Scientist: The target is an ImmA/IrrE family metallo-endopeptidase from Micrococcales: MLVKDAARIAAENALAEHWNGKFPVDPVAIAEGFDITVWLDALDDDISGAIVADGEKVQIFLAEDEPFERQTFTCAHEIGHYLERTAARDDDYSFKDTRSPHGYDLHEFYADEFAGNLLMPAEKFVELYEQGMSTSLLADFFGVSRPAVRKRVERLRNDGRLG

The starting design is a 69-residue minibinder: MLKFSRPASIWLDLPRDRRGRPTWVYVAYDGERWTVERSDGTVVVVDALEDAGLPPALLALIRRLFRRL

Predicted starting complex, target first:
């Protein structure tokens, strides 16, 4: 199974299980559905987030001084890391912990793909994009940054979901 | 030295390296030993977390966040 497909399926499952059906998707509410508590914290410089677990408690820490849309994406990203590790325990496959032969980090790729699919579900994104919504309006609708919207367009085109 | 009654882990998203690549550290306690995995592929297993070669500021942050458990 491709890493991008595993991340997408995990995001779709998380939405099916824990999403209230309203946009923008609230990753804190999704995290709470997994019994994950989310905190704002004065993390060290340039550290955006962390996830900490001990088998009973799982906690996400977000950098308190970052903009809301960055905190939102980081929260979804950290849920992605949590679910990647959980899936690896239950899978017949082993994921590599190292970089791919093509020089990029598959763990970070998974977490970013998970976050994109969680916050910007493909069916709704394609619907609004094909209605002609601008990048700024899409960003407002999904509660994400304009660069995140542009990356989502690129990814969906590569997947054949946009024309 | 931190002591836990059960296994625990932390994933930290660190600043990008000199080449712009994302970096991270994953720290796990299995009830006996600590494993520290880094984005560069290194894995270190130690009896005490302070022996894993982590920068002091990062070690302090990891310990502080683990205390939130």
């Amino acid at each position: 199974m491709l890493v991008k497909d595993a991340a997408r399926i995990a995001a779709e499952n998380a939405l099916a299980e824990h999403w209230n059906g309203k946009f923008p998707v609230d990753p804190v509410a999704i995290a709470e559905g997994f019994d994950i508590t989310v905190w704002l914290d004065a993390l060290d410089d340039d550290i955006s987030g962390a996830i900490v677990a001990d088998g009973e408690k799982v906690q996400i820490f977000l950098a308190e001084d970052e903009p809301f849309e960055r905190q939102t994406f980081t929260c979804a990203h950290e849920i992605g890391h949590y679910l990647e590790r959980t899936a690896a325990r239950d899978d017949d496959y082993s994921f590599k912990d190292t970089r791919s032969p093509h020089g990029y980090d598959l763990h970070e790729f998974y977490a970013d793909e998970f976050a994109g699919n969680l916050l910007m579900p493909a069916e709704k994104f394609v619907e609004l994009y094909e209605q002609g919504m601008s990048t700024s309006l899409l960003a407002d609708f999904f509660g994400v940054s304009r660069p995140a919207v542009r990356k989502r367009v690129e990814r969906l085109r590569n997947d054949g979901r946009l024309g | 030295m931190l002591k836990f009654s059960r296994p625990a882990s932390i994933w930290l998203d660190l600043p990008r390296d000199r080449r712009g690549r994302p970096t991270w550290v994953y720290v796990a306690y299995d009830g006996e030993r600590w494993t520290v995995e880094r984005s560069d592929g290194t894995v270190v297993v130690v009896d005490a977390l302070e022996d894993a070669g982590l920068p002091p500021a990062l070690l302090a942050l990891i310990r502080r966040l683990f205390r939130r458990l």

How do they meet?

Colleague: The binder's first strand pairs with target Gly49, Ile51 and Ala53, beside the target's His77, His81 and Glu108. Its helix and tail cover target Val52 and Phe61 and form salt bridges with Asp41. All structures and binding changes here are computed, with none confirmed by measurement.

Scientist: Binder Leu14, in that strand, rests against target Ile47. Would one expect L14G to bind less well than the start?

Colleague: No, better binding is expected, and the mutation is kept. Gly14 only grazes the target, but binder Asp13 gains a backbone hydrogen bond to target Ser48, and binder Trp11 reaches target Arg85. Glycine's flexibility may let the strand settle.

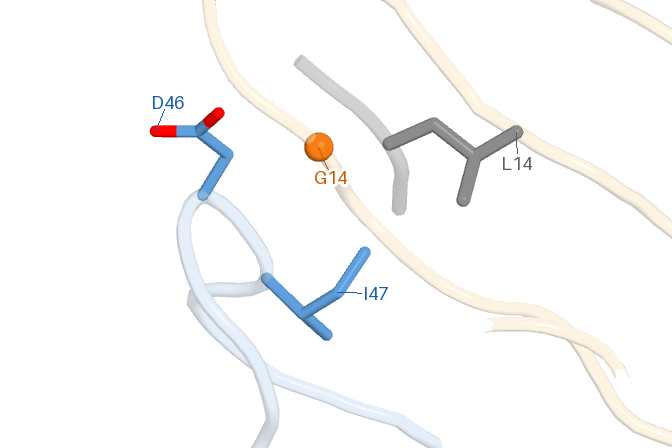
L14G near target Asp46 and Ile47, with the old side chain gray, the new residue orange and target residues blue. Each close-up shows one of several predicted models, with close polar atoms joined by dashes; only those that persist from model to model count as bonds in the text.

Scientist: In the binder's helix, Leu61 touches target Asp44, and Arg64 pairs with target Asp41. How would you classify L61F+R64G?

Colleague: Strongly affinity-reducing, by prediction. Phe61 contacts target Leu43, Asp44 and Ile47, but Gly64 loses the salt bridge and may loosen the helix. Either mutation could be responsible.

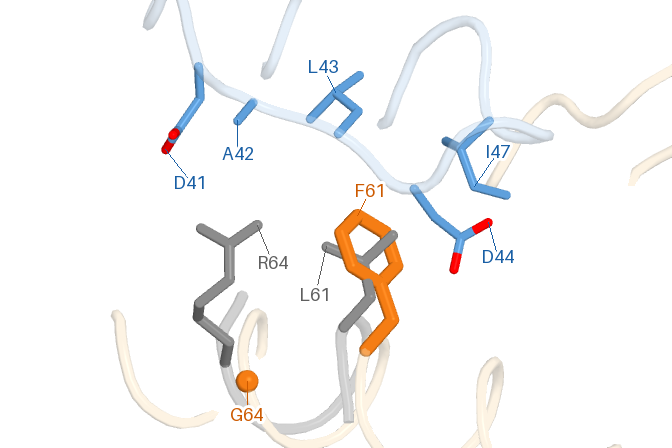
L61F+R64G beside target Asp41, Leu43, Asp44 and Ile47.

Scientist: Trp24, in the binder's second strand, lies against target Tyr104 and Glu108. Evaluate W24E against the best design so far.

Colleague: It probably underperforms. Glu24 loses the Tyr104 contact and puts a negative charge beside Glu108, likely trading aromatic packing for repulsion.

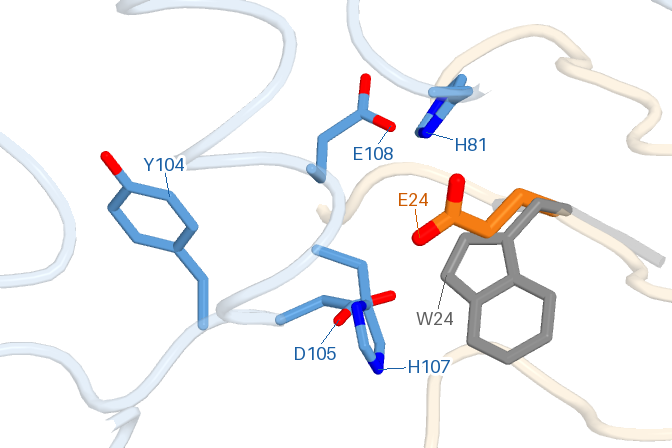
W24E with target Tyr104, Asp105, His107 and Glu108.

Scientist: Gly41, in the binder's fourth strand, has no lasting target contact. Does G41S help or hurt?

Colleague: Neither, as modelled, so glycine stays. Serine only brushes target Arg99, apparently too lightly to matter.

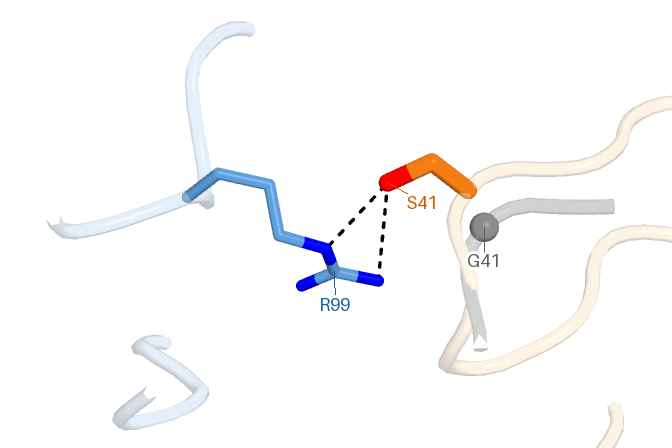
G41S near target Arg99.

Scientist: Binder Asp13 hydrogen-bonds to target His77, close to the acidic Glu78 and Glu108, while Leu65 in the binder's helix touches target Phe61. Is weaker binding expected from D13Q+L65F?

Colleague: Yes, much weaker binding is predicted. Gln13 adds a hydrogen bond to Glu108, and Phe65 spreads over target Leu43, Ala50, Val52 and Phe61. However, binder Leu61, Phe66 and Arg68 lose contacts. The larger ring may displace the helix, though this step cannot separate the mutations.

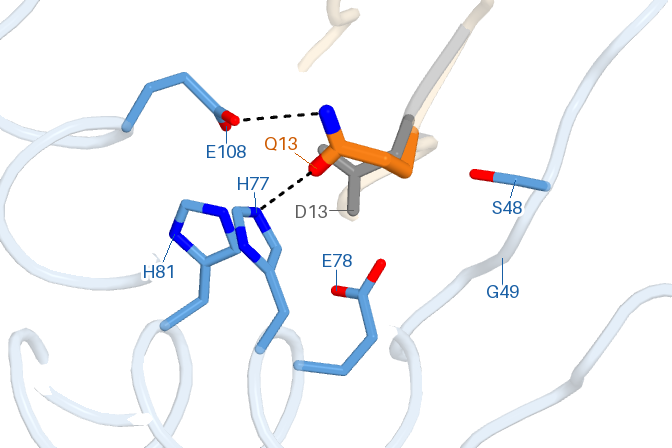
D13Q among target Gly49, His77, Glu78 and Glu108.

Scientist: Ala57, in the binder's helix, just grazes target Asp44. Is A57H predicted to be affinity-enhancing, affinity-reducing or neutral?

Colleague: Neutral in the prediction, and not kept. Histidine leans on Asp44, but that extra contact seems to be worth little.

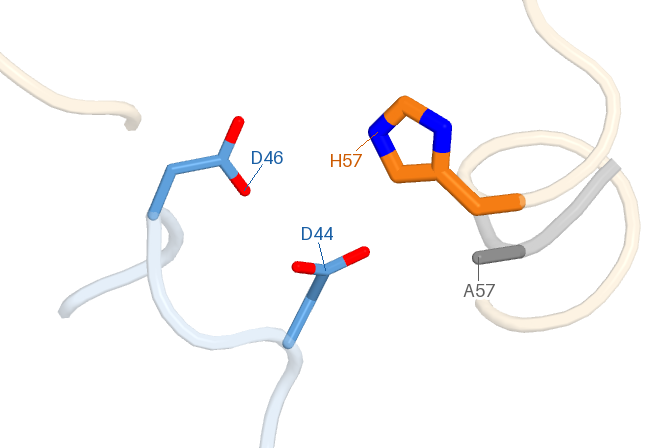
A57H beside target Asp44 and Asp46.

Scientist: Binder Trp11 pairs its backbone with target Ile51, hydrogen-bonds to His81, and touches Arg85 and His107. How does W11H compare?

Colleague: It probably outperforms the best design so far, and is carried forward. His11 gives up target Arg85 and His107, keeps the Ile51 and His81 bonds, and adds a hydrogen bond to Glu108. A compact polar ring may suit this polar patch better.

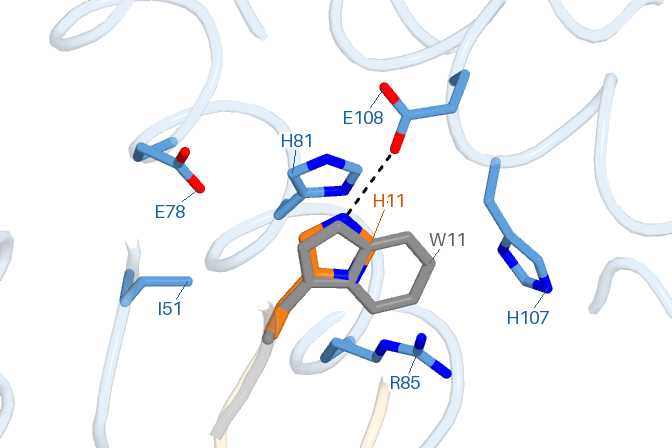
W11H with target Ile51, His81, Arg85, His107 and Glu108.

Scientist: Binder Trp24 still meets target Tyr104 and Glu108, and binder Leu61 now touches target Ile47. Does W24L+L61F help or hurt?

Colleague: It is predicted to hurt badly. No reliable bound arrangement emerges, so contacts cannot explain the result. L61F has now fared poorly with two different partners, which casts suspicion on it without isolating it.

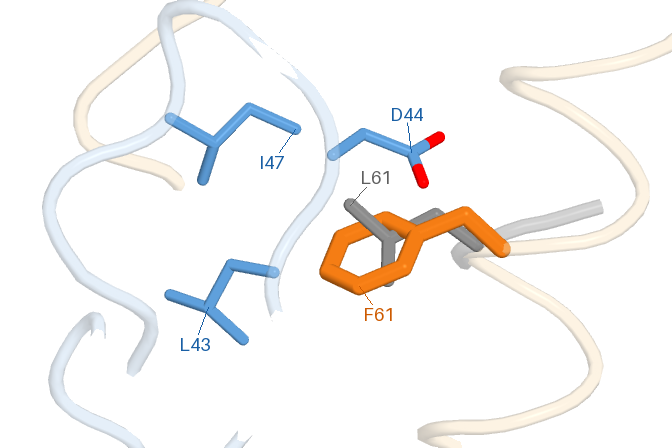
L61F near target Leu43, Asp44 and Ile47.

Scientist: Binder His11 links target His81 and Glu108. Would one expect H11R to bind less well?

Colleague: No, comparable binding is expected, and histidine stays. Arginine keeps the His81 bond and forms a salt bridge with Glu108. Binder Asp13 loses hydrogen bonds to target Ser48 and His77, perhaps cancelling any gain.

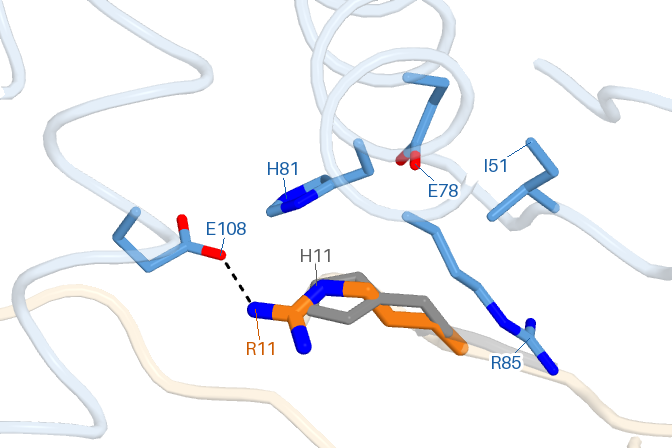
H11R beside target Ile51, His81 and Glu108.

Scientist: Binder Arg64 pairs with target Asp41, and the binder's terminal Leu69 nestles against target Val52, Ala53, Asp54 and Lys57. Classify R64K+L69D.

Colleague: It is predicted to be affinity-reducing. Lys64 preserves the salt bridge, whereas Asp69 only skims target Trp39 and Lys57, and binder Arg68 loses its backbone hydrogen bonds. A dislodged tail is a plausible cause, although Lys64 may contribute.

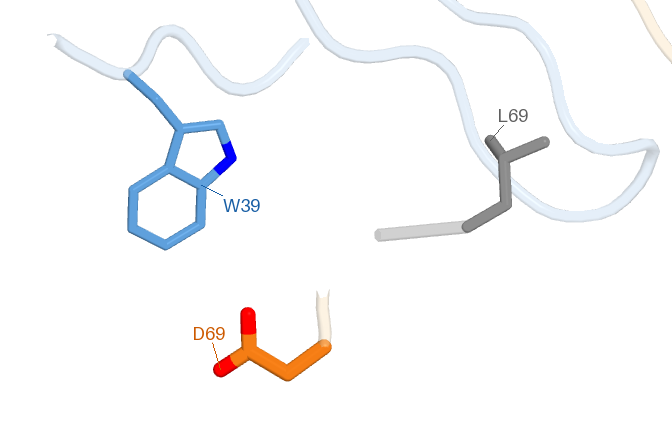
L69D near target Trp39, with the old binder laid onto the new pose.

Scientist: With binder His11 bonded to target His81 and Glu108, and binder Leu69 against target Val52, evaluate H11W+L69R.

Colleague: It probably underperforms the best design so far. Trp11 regains target Arg85 and His107 but loses the Glu108 bond, while Arg69 moves to target Trp39. Undoing the favorable W11H could explain the drop, so the tail's share is uncertain.

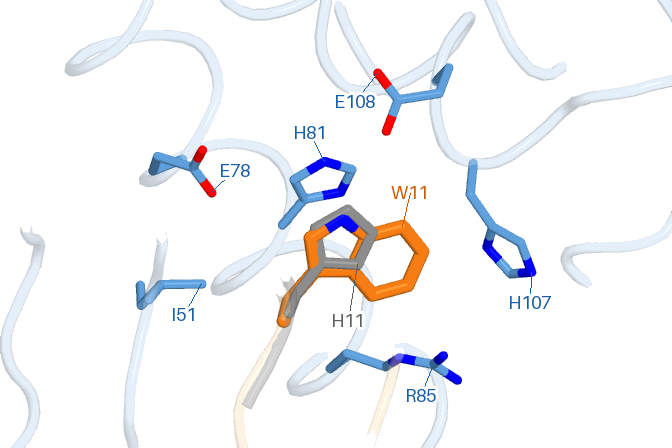
H11W among target His81, Arg85, His107 and Glu108.

Scientist: Arg68, in the binder's helix, has a salt bridge to target Asp41, backbone hydrogen bonds to Lys57 and Gln59, and contact with Phe61. Does R68I help or hurt?

Colleague: It hurts, according to the prediction. Of those contacts, isoleucine retains only Phe61, suggesting that hydrophobic packing cannot replace arginine's polar links.

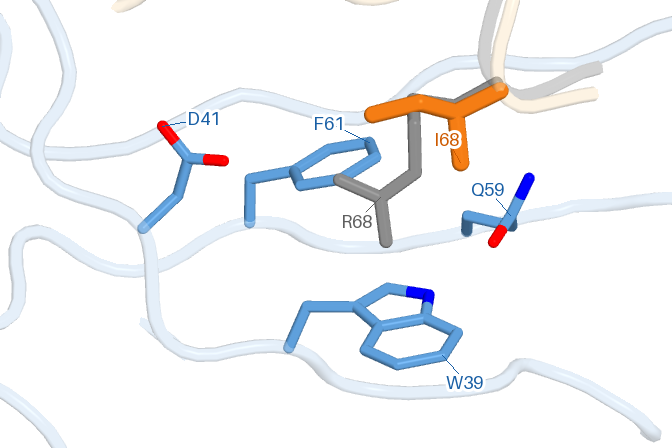
R68I with target Trp39, Asp41, Gln59 and Phe61.

Scientist: In the binder's first strand, Ser9 pairs its backbone with target Ala53, and Leu12 touches target Ala50. Is weaker binding predicted for S9W+L12V?

Colleague: No, better binding is expected, and both are kept. Trp9 preserves the pairing and lies against target Ile51, Ala53, Tyr82 and Arg85, while Val12 meets target Ile47. The broad ring plausibly buries unused surface, but the credit belongs to the pair.

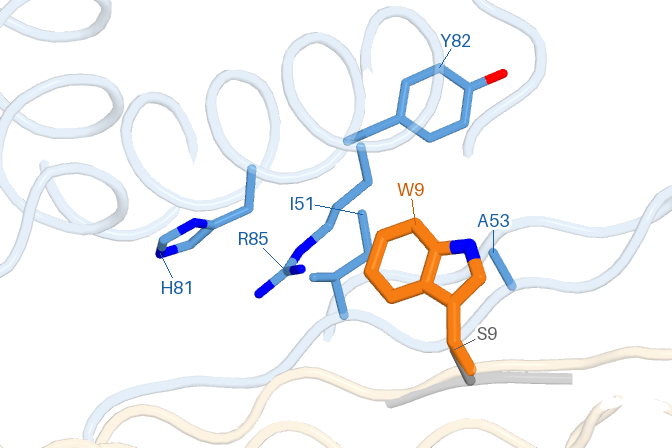
S9W beside target Ile51, Ala53, Tyr82 and Arg85.

Scientist: Next door, binder Ile10 touches target Val52. How would you classify I10A?

Colleague: Neutral, as computed, so isoleucine stays. Alanine still reaches Val52, suggesting that little bulk is needed here.

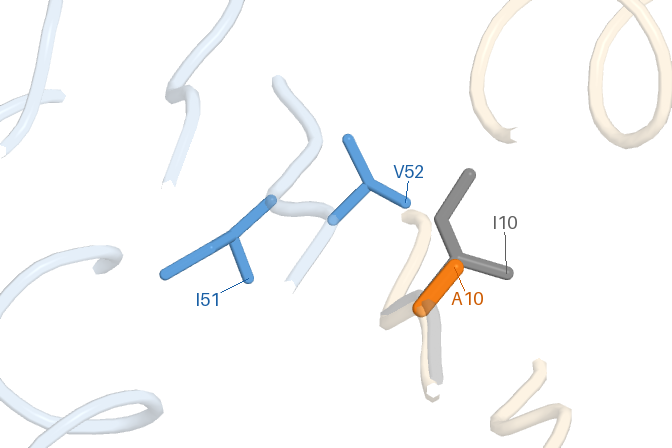
I10A with target Ile51 and Val52.

Scientist: Binder Gly14 brushes target Asp46 and Ile47, and binder Leu69 still sits against target Val52 through Asp54 and Lys57. Evaluate G14L+L69W.

Colleague: It probably falls far below the best design so far. Leu14 rests on Ile47 again, Trp69 lies against target Trp39, Lys57 and Gln59, and binder Arg6 loses its salt bridges to target Asp54 and Glu56. Giving up the glycine and shifting the tail may both contribute.

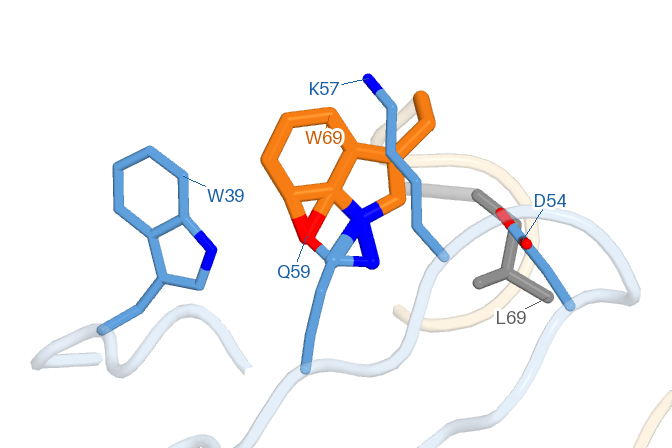
L69W near target Trp39, Asp54, Lys57 and Gln59, with the old binder laid onto the new pose.

Scientist: Binder Leu61 contacts target Asp44 and Ile47. Does L61V help or hurt?

Colleague: Neither, by prediction, and leucine stays. Valine loses Asp44 but retains Ile47, which may be the more useful contact for a nonpolar side chain.

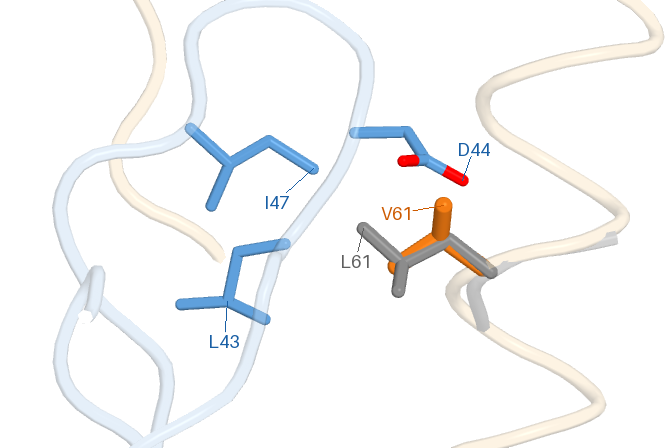
L61V beside target Leu43, Asp44 and Ile47.

Scientist: Which design is best overall?

Colleague: The one carrying S9W+W11H+L12V+L14G, predicted to bind far better than the start, with a confidently modelled interface: MLKFSRPAWIHVDGPRDRRGRPTWVYVAYDGERWTVERSDGTVVVVDALEDAGLPPALLALIRRLFRRL

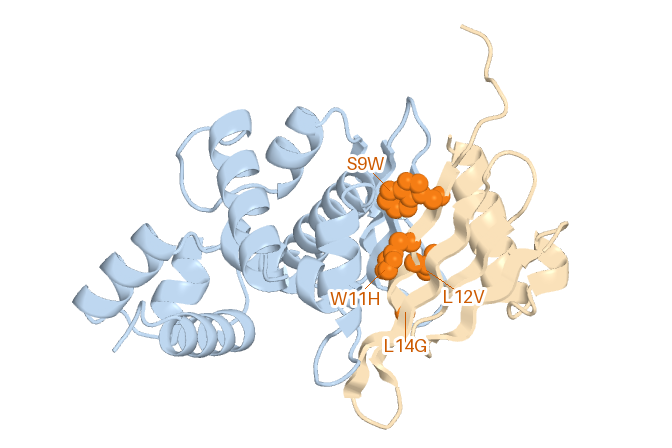
The final complex, with the target pale blue, the binder pale orange and side chains that differ from the start as orange spheres.

Scientist: What does this target want from a binder?

Colleague: The predictions favor a strand paired along target Ser48 to Ala53. On that binder strand, they favor tryptophan at 9 together with valine at 12, flexible glycine at 14, and histidine or arginine at 11 to link target His81 and Glu108. Elsewhere in the binder, they favor keeping aromatic Trp24 and positive Arg68. Less certainly, they support a positive residue at 64 facing target Asp41 and leucine at 69 against target Val52. Binder positions 10 and 61 tolerate smaller nonpolar side chains.

They disfavor an acid at binder position 24, beside target Glu108, and the loss of Arg68's polar links. Phenylalanine at binder position 61 or 65 and charged or bulky residues at 69 also look risky, though each appears only alongside another mutation.